Nanobody mutations against a Caudoviricetes C2H2-type domain-containing protein

The target, a C2H2-type domain-containing protein from Caudoviricetes: MSSTTFEASFKEAFKKLLIEEGVQDVDEVVSVEEDTYYSGYCETCYYEEQIVRVHYLDTHGAAQSHAIWDTLSNLINDLLKEWPS

The starting nanobody, numbered sequentially along its chain: QVQLVESGGGLVQPGGRLRLSCAASGFSVSKAFMQWYRQSPGTERELVAAIASKGNLTDYGDSVKGRFTISRDNAKTTVYLEMNSLKPEDTATYYCSAFIRFSLYWGRGTQVTVSS

In silico complex, binder last:
Amino acid sequence: MSSTTFEASFKEAFKKLLIEEGVQDVDEVVSVEEDTYYSGYCETCYYEEQIVRVHYLDTHGAAQSHAIWDTLSNLINDLLKEWPS
Amino acid sequence: QVQLVESGGGLVQPGGRLRLSCAASGFSVSKAFMQWYRQSPGTERELVAAIASKGNLTDYGDSVKGRFTISRDNAKTTVYLEMNSLKPEDTATYYCSAFIRFSLYWGRGTQVTVSS
Repeated sequence: MSSTTFEASFKEAFKKLLIEEGVQDVDEVVSVEEDTYYSGYCETCYYEEQIVRVHYLDTHGAAQSHAIWDTLSNLINDLLKEWPS
Repeated sequence: QVQLVESGGGLVQPGGRLRLSCAASGFSVSKAFMQWYRQSPGTERELVAAIASKGNLTDYGDSVKGRFTISRDNAKTTVYLEMNSLKPEDTATYYCSAFIRFSLYWGRGTQVTVSS
């Protein structure tokens, strides 16, 4: 299997994902990281969910972040499936 | 130069186990999102397992949950895939992958064949 690595393409893809999520004023994605989000309304209803936190610069030059409710592995895998073969 | 070298593949009988290794160089394993993918002829590649760049958050493909374990040894710059209870459908070329700074890198792969 040959692989193609396009740094600009992954940045553009994550920017597109932010826009599709309704995030406004996105200028440049800076980094992504894996994280765990804890949710629940009671002690015994506590849920752990994996998220992807995308760090970006807004159009005012300020640092921002946005959480995508998915795993980084799923996001990368989905983007690879959209690659022309 | 980023390099990923897989090893540990081979022929094994159903119910057997193997441990794959991915030796990384040219970057810090602790700063990369590390993954294992696999692909059989005539199929699309499939995510097997992933381990977060920080901490030990892991993710697994549904077909391998409970049987495979991904781990990382940052001191040795190596990522492992422990494969237990192997089945014929696990037969594939297994690829180590690293995602760091929006770049995705691949190793050459190691063959795992599960057959009686």

All structures and binding effects described here were computed, not measured.

The first step, F99V/F102Q/L104N, changed the binder's CDR3. Phe99 had rested on the target's Phe10 and Ile76, Leu104 on those two and Leu80, and Phe102 on Phe10, Lys11, Phe14 and the strand from Val29 to Val32. The combination was predicted to be strongly damaging. No reliable pose emerged, probably because much nonpolar packing was given up at once.

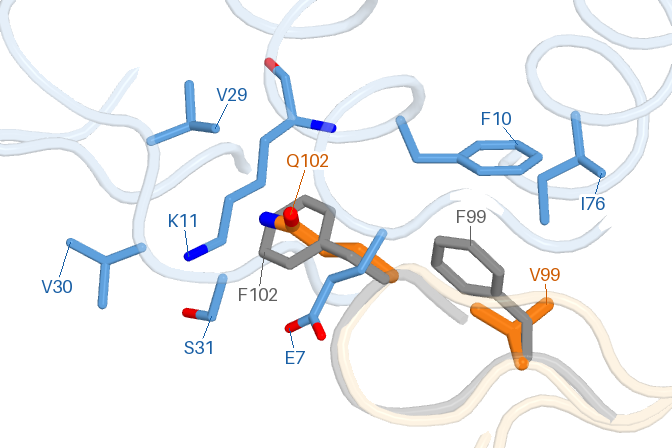
F102Q and F99V overlaid on the earlier pose near target Phe10, Lys11 and Ile76, with old side chains gray, new ones orange and target residues blue. In every panel, a dashed line is a polar contact in that particular model; some don't hold up in repeat predictions, and the text doesn't count them.

F99Y/F102Y/L104V altered the same residues, all of which had touched target Phe10. This too was predicted to be highly deleterious, with no dependable placement. Hydroxyls may have been awkward to bury, or valine too short, but the effects could not be separated.

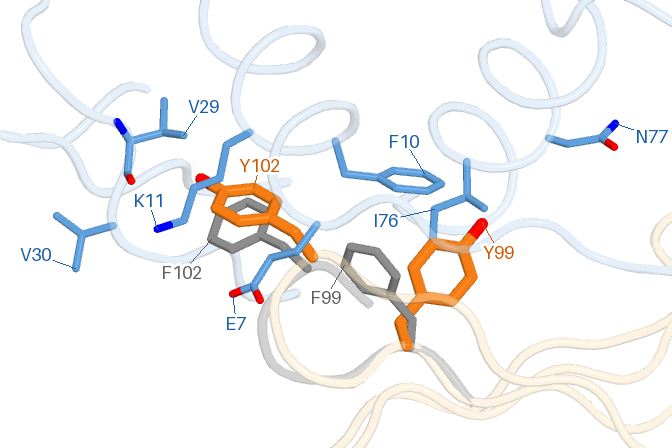
F102Y and F99Y on the earlier pose, with target Phe10, Lys11 and Ile76.

A52K/F102Q/L104M paired two CDR3 mutations with one in CDR2, where Ala52 had lain against target Glu34. The predicted effect was severely damaging, and the binding mode became uncertain. Any attraction between lysine and Glu34 apparently could not offset crowding or lost CDR3 packing.

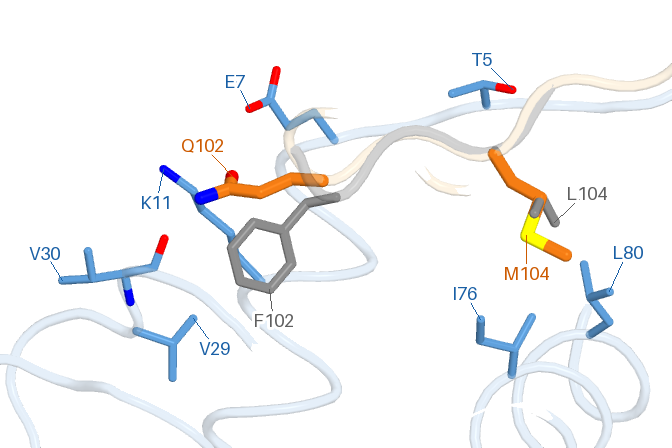
F102Q and L104M on the earlier pose, near target Lys11, Ile76 and Leu80.

F99Y/F102Y/L104F put aromatic rings at all three CDR3 positions around target Phe10. It was predicted to be very deleterious and gave no convincing complex. Aromatic character alone seemed insufficient.

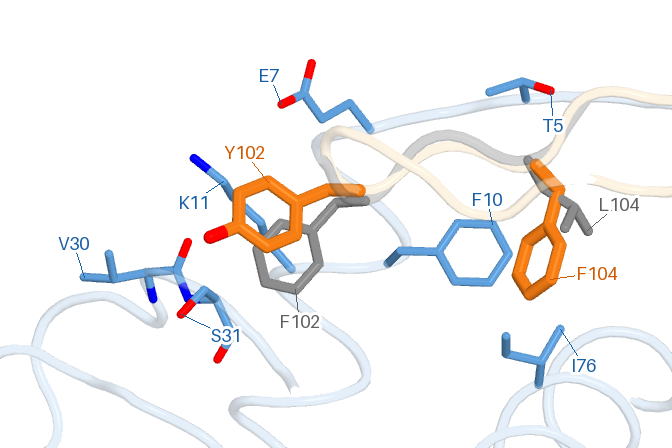
F102Y and L104F on the earlier pose, beside target Phe10, Lys11 and Ile76.

F102W enlarged only the binder ring lying between target Phe14 and the Val29 to Val32 strand. The mutation was predicted to be damaging. The pose was unresolved, and the indole may have been too bulky for this site.

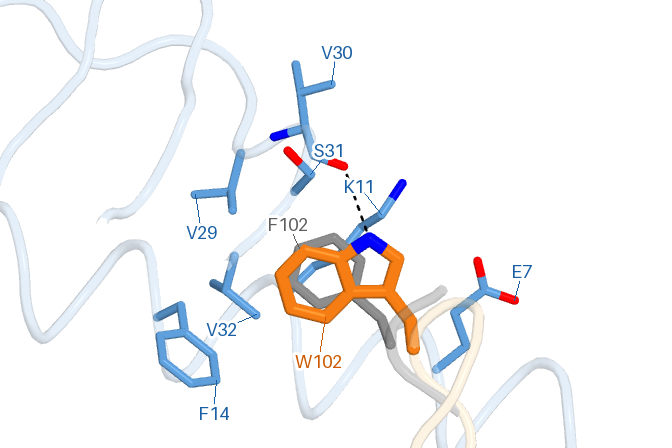
F102W among target Lys11, Phe14 and Val29 to Val32.

F99Y added a hydroxyl to the binder ring that touched target Phe10 and Ile76. Even alone, it was predicted to be strongly deleterious, leaving no trustworthy pose. The hydroxyl probably lacked a partner in these nonpolar surroundings, which could also account for the earlier combinations containing it.

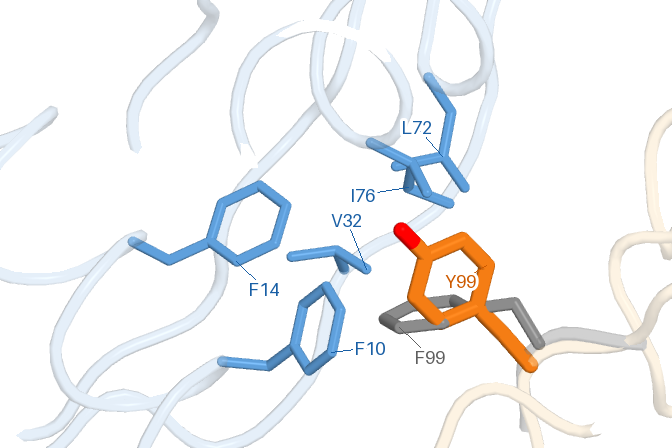
F99Y on the earlier pose, surrounded by target Phe10, Phe14, Val32, Leu72 and Ile76.

L57H/L104S replaced two binder leucines, one in CDR2 against target Asp35 and one in CDR3 against Phe10, Ile76 and Leu80. The pair was predicted to be highly damaging, and could not be docked with confidence. Serine would cover that hydrophobic patch poorly, though histidine may have shared the blame.

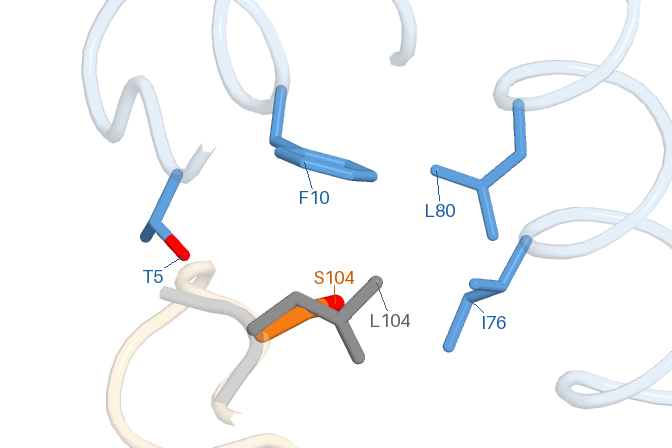
L104S on the earlier pose, facing target Phe10, Ile76 and Leu80.

Q35W changed a CDR1 glutamine that had only grazed target Ser73 and Ile76. The prediction was deleterious. No clear pose remained, perhaps because tryptophan found too little room against the target helix.

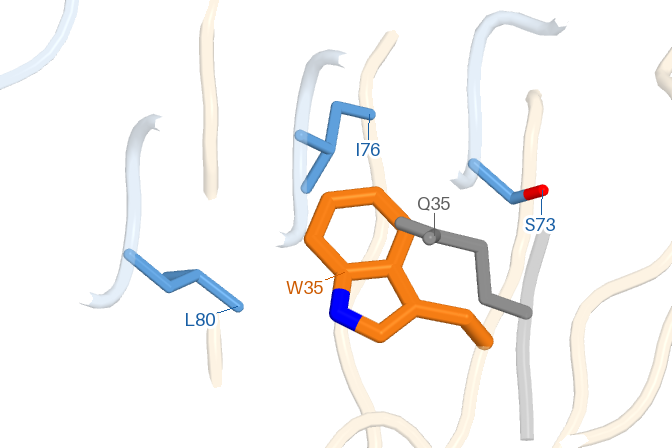
Q35W next to target Ser73, Ile76 and Leu80.

F33E/F102H/S103N involved CDR1's Phe33, which had leaned on target Glu34, Leu72, Ser73 and Ile76, along with Phe102 and Ser103, the latter just brushing target Thr5 and Glu7. Together they were predicted to be severely damaging. The placement was unreliable, and repulsion between the new glutamate and Glu34 was one plausible cause.

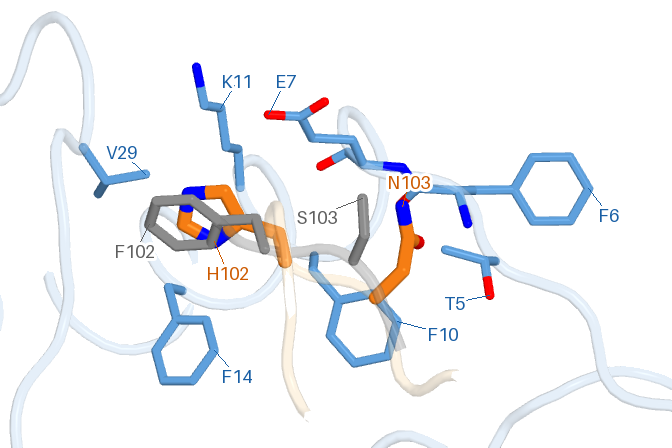
F102H and S103N on the earlier pose, near target Thr5, Glu7 and Phe10.

F99N put a small amide in place of the ring on target Phe10 and Ile76. It was predicted to be strongly deleterious, again without a credible pose. As with tyrosine, polarity probably cost something here, and asparagine also left space unfilled.

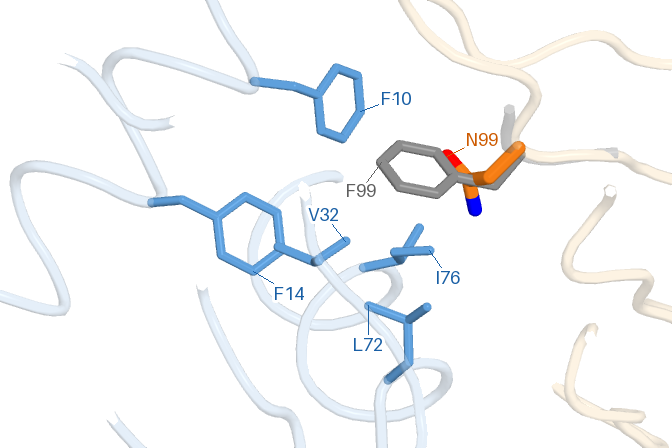
F99N on the earlier pose, with target Phe10, Phe14, Val32, Leu72 and Ile76.

F33L/F102L exchanged two binder rings for leucines, one beside target Glu34 and the Leu72 to Ile76 stretch, the other by Phe14 and the Val29 to Val32 strand. The pair was predicted to be highly advantageous and became the running best. Leu33 kept Glu34, Leu72 and Ser73 but released Ile76, while Leu102 kept its predecessor's partners except Phe10 and Val30. Binder Leu47 moved from target Ser73 to Asn77, and binder Leu57 reached target Gln50, although binder Thr58 lost its hydrogen bond to that residue and Ala52 left target Glu34. Smaller nonpolar side chains may have let the surfaces settle together, but neither mutation could be credited alone.

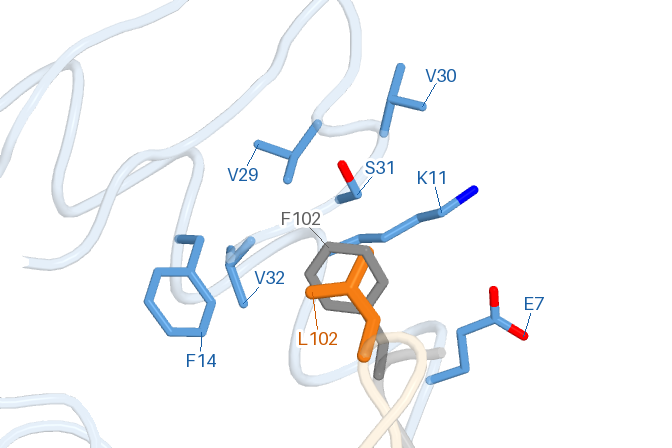
F102L beside target Lys11, Phe14 and Val29 to Val32.

On this new background, R101Y replaced a CDR3 arginine that scarcely reached target Glu7. It was predicted to be damaging. Tyr101 found no lasting partner, and binder Leu102 lost target Phe14, although binder Lys54 gained a salt bridge to target Asp35. The tyrosine may have disturbed the loop's seating.

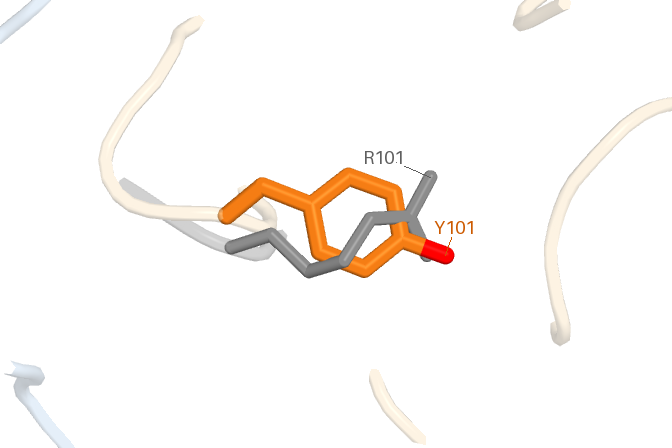
R101Y, with no target residue near enough to be drawn.

L102T shortened the binder side chain that contacted target Lys11, Phe14, Val29, Ser31 and Val32. This was predicted to be beneficial and was carried forward. Thr102 packed only against Lys11 and Ser31, but formed a main-chain hydrogen bond with Phe10. Binder Phe99 now reached target Phe14, binder Arg101 met target Ser31, and the backbone of binder Leu4 bonded to target Thr5. Threonine favors extended backbones, which may have helped CDR3 lie along the target.

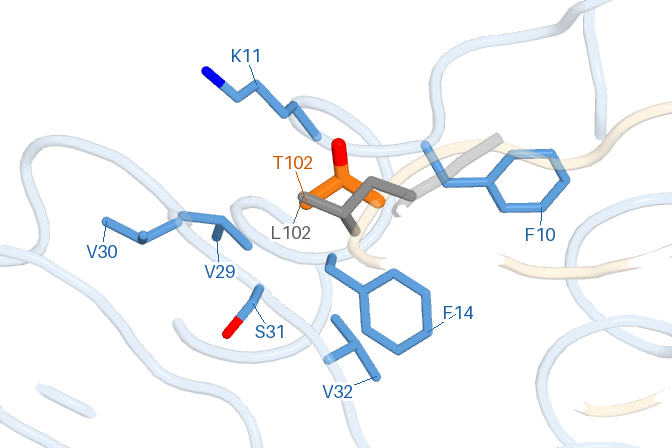
L102T with target Phe10, Lys11, Phe14 and Val29 to Val32.

Y105R removed a CDR3 tyrosine that packed against target Thr5 and Glu7 and hydrogen-bonded to the latter. The mutation was predicted to be very deleterious, and the pose lost its definition. A possible salt bridge to Glu7 seemed a poor substitute for the ring's flat packing surface.

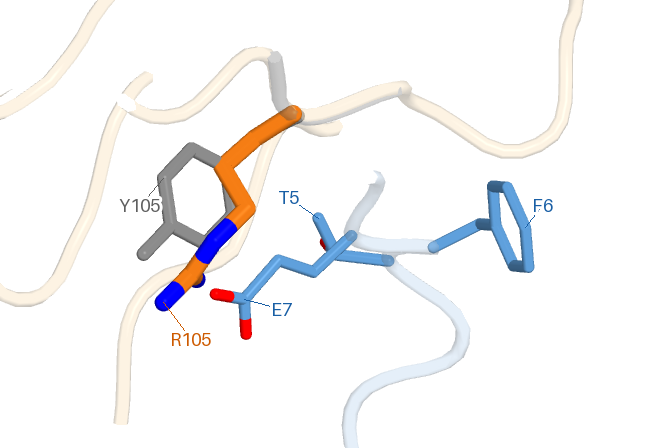
Y105R on the earlier pose, alongside target Thr5, Phe6 and Glu7.

F99W/S103I changed Phe99, by then enclosed by target Phe10, Phe14, Val32, Leu72 and Ile76, and Ser103, which hydrogen-bonded to target Glu7. The result was predicted to be severely damaging. The binder shifted, leaving Trp99 on target Trp69 and Ile103 without a stable contact. The backbone bonds from binder Leu4, Thr102 and Leu104 to target Thr5, Phe10 and Ala8, respectively, disappeared. Losing the serine hydroxyl may have loosened this pairing, though S103I was not tested alone.

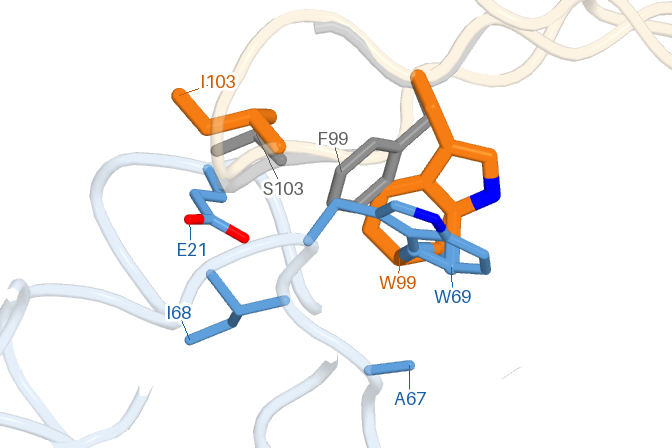
F99W/S103I, with the old binder laid onto the new pose near target Glu21, Ala67, Ile68 and Trp69.

F99W/R101M/T102Y changed that same enclosed phenylalanine, together with Arg101, which touched target Ser31 and paired with the Val32 backbone, and Thr102, which touched Lys11 and Ser31. The trio was predicted to be advantageous and became the running best. Trp99 kept the phenylalanine's partners and added a hydrogen bond to the Val32 backbone. Met101 and Tyr102 preserved their main-chain bonds, with Tyr102 packing on Lys11 and Val30. Binder Trp106 traded target Leu80 for Glu7. The indole plausibly filled the pocket while satisfying its own polar group, but the gain belonged to the mutations jointly. Since Trp99 fitted here, S103I looked the likelier culprit in the previous step.

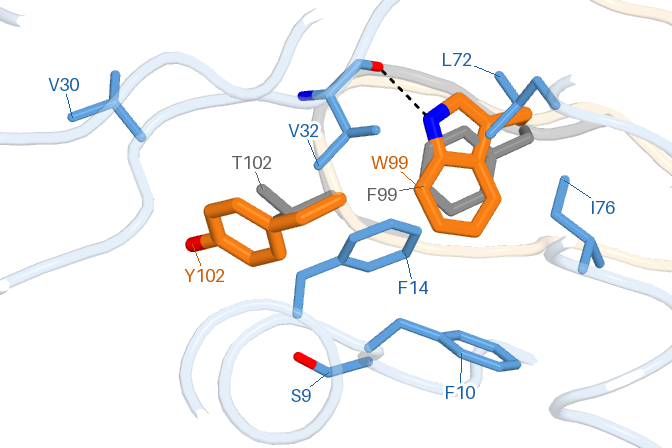
T102Y and F99W among target Phe10, Phe14, Val30, Val32, Leu72 and Ile76.

The best design overall carried F33L/F99W/R101M/F102Y. It was predicted to be far better than the start, with a confidently modelled interface.

Its sequence: QVQLVESGGGLVQPGGRLRLSCAASGFSVSKALMQWYRQSPGTERELVAAIASKGNLTDYGDSVKGRFTISRDNAKTTVYLEMNSLKPEDTATYYCSAWIMYSLYWGRGTQVTVSS

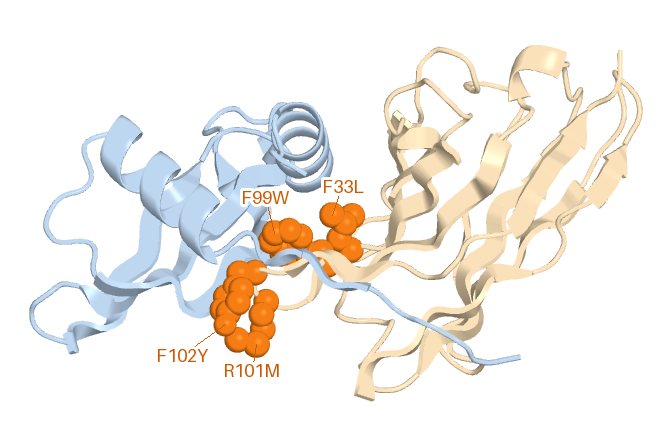
The final complex, with the target pale blue, the binder pale orange and side chains differing from the start as orange spheres.

The predictions favored a binder whose CDR3 and adjoining framework paired backbone to backbone with the target, through binder positions 101, 102, 104 and 106 against Val32, Phe10, Ala8 and Phe6, respectively. Binder position 99 suited a large hydrophobic ring, phenylalanine or tryptophan, in the pocket of target Phe10, Phe14, Val32, Leu72 and Ile76. Binder Leu104 covered target Phe10, Ile76 and Leu80, and every variant replacing it fared badly, though always alongside other mutations. Binder Ser103 and Tyr105 supplied hydrogen bonds to target Glu7, while binder Leu33 and Ser53 met target Glu34 with packing and hydrogen bonds, respectively. Position 102 was more adaptable, accepting leucine, threonine or tyrosine in suitable company. The predictions argued against tyrosine or asparagine at binder position 99, tryptophan at 35 or 102, tyrosine at 101, arginine at 105 and, less certainly, isoleucine at 103.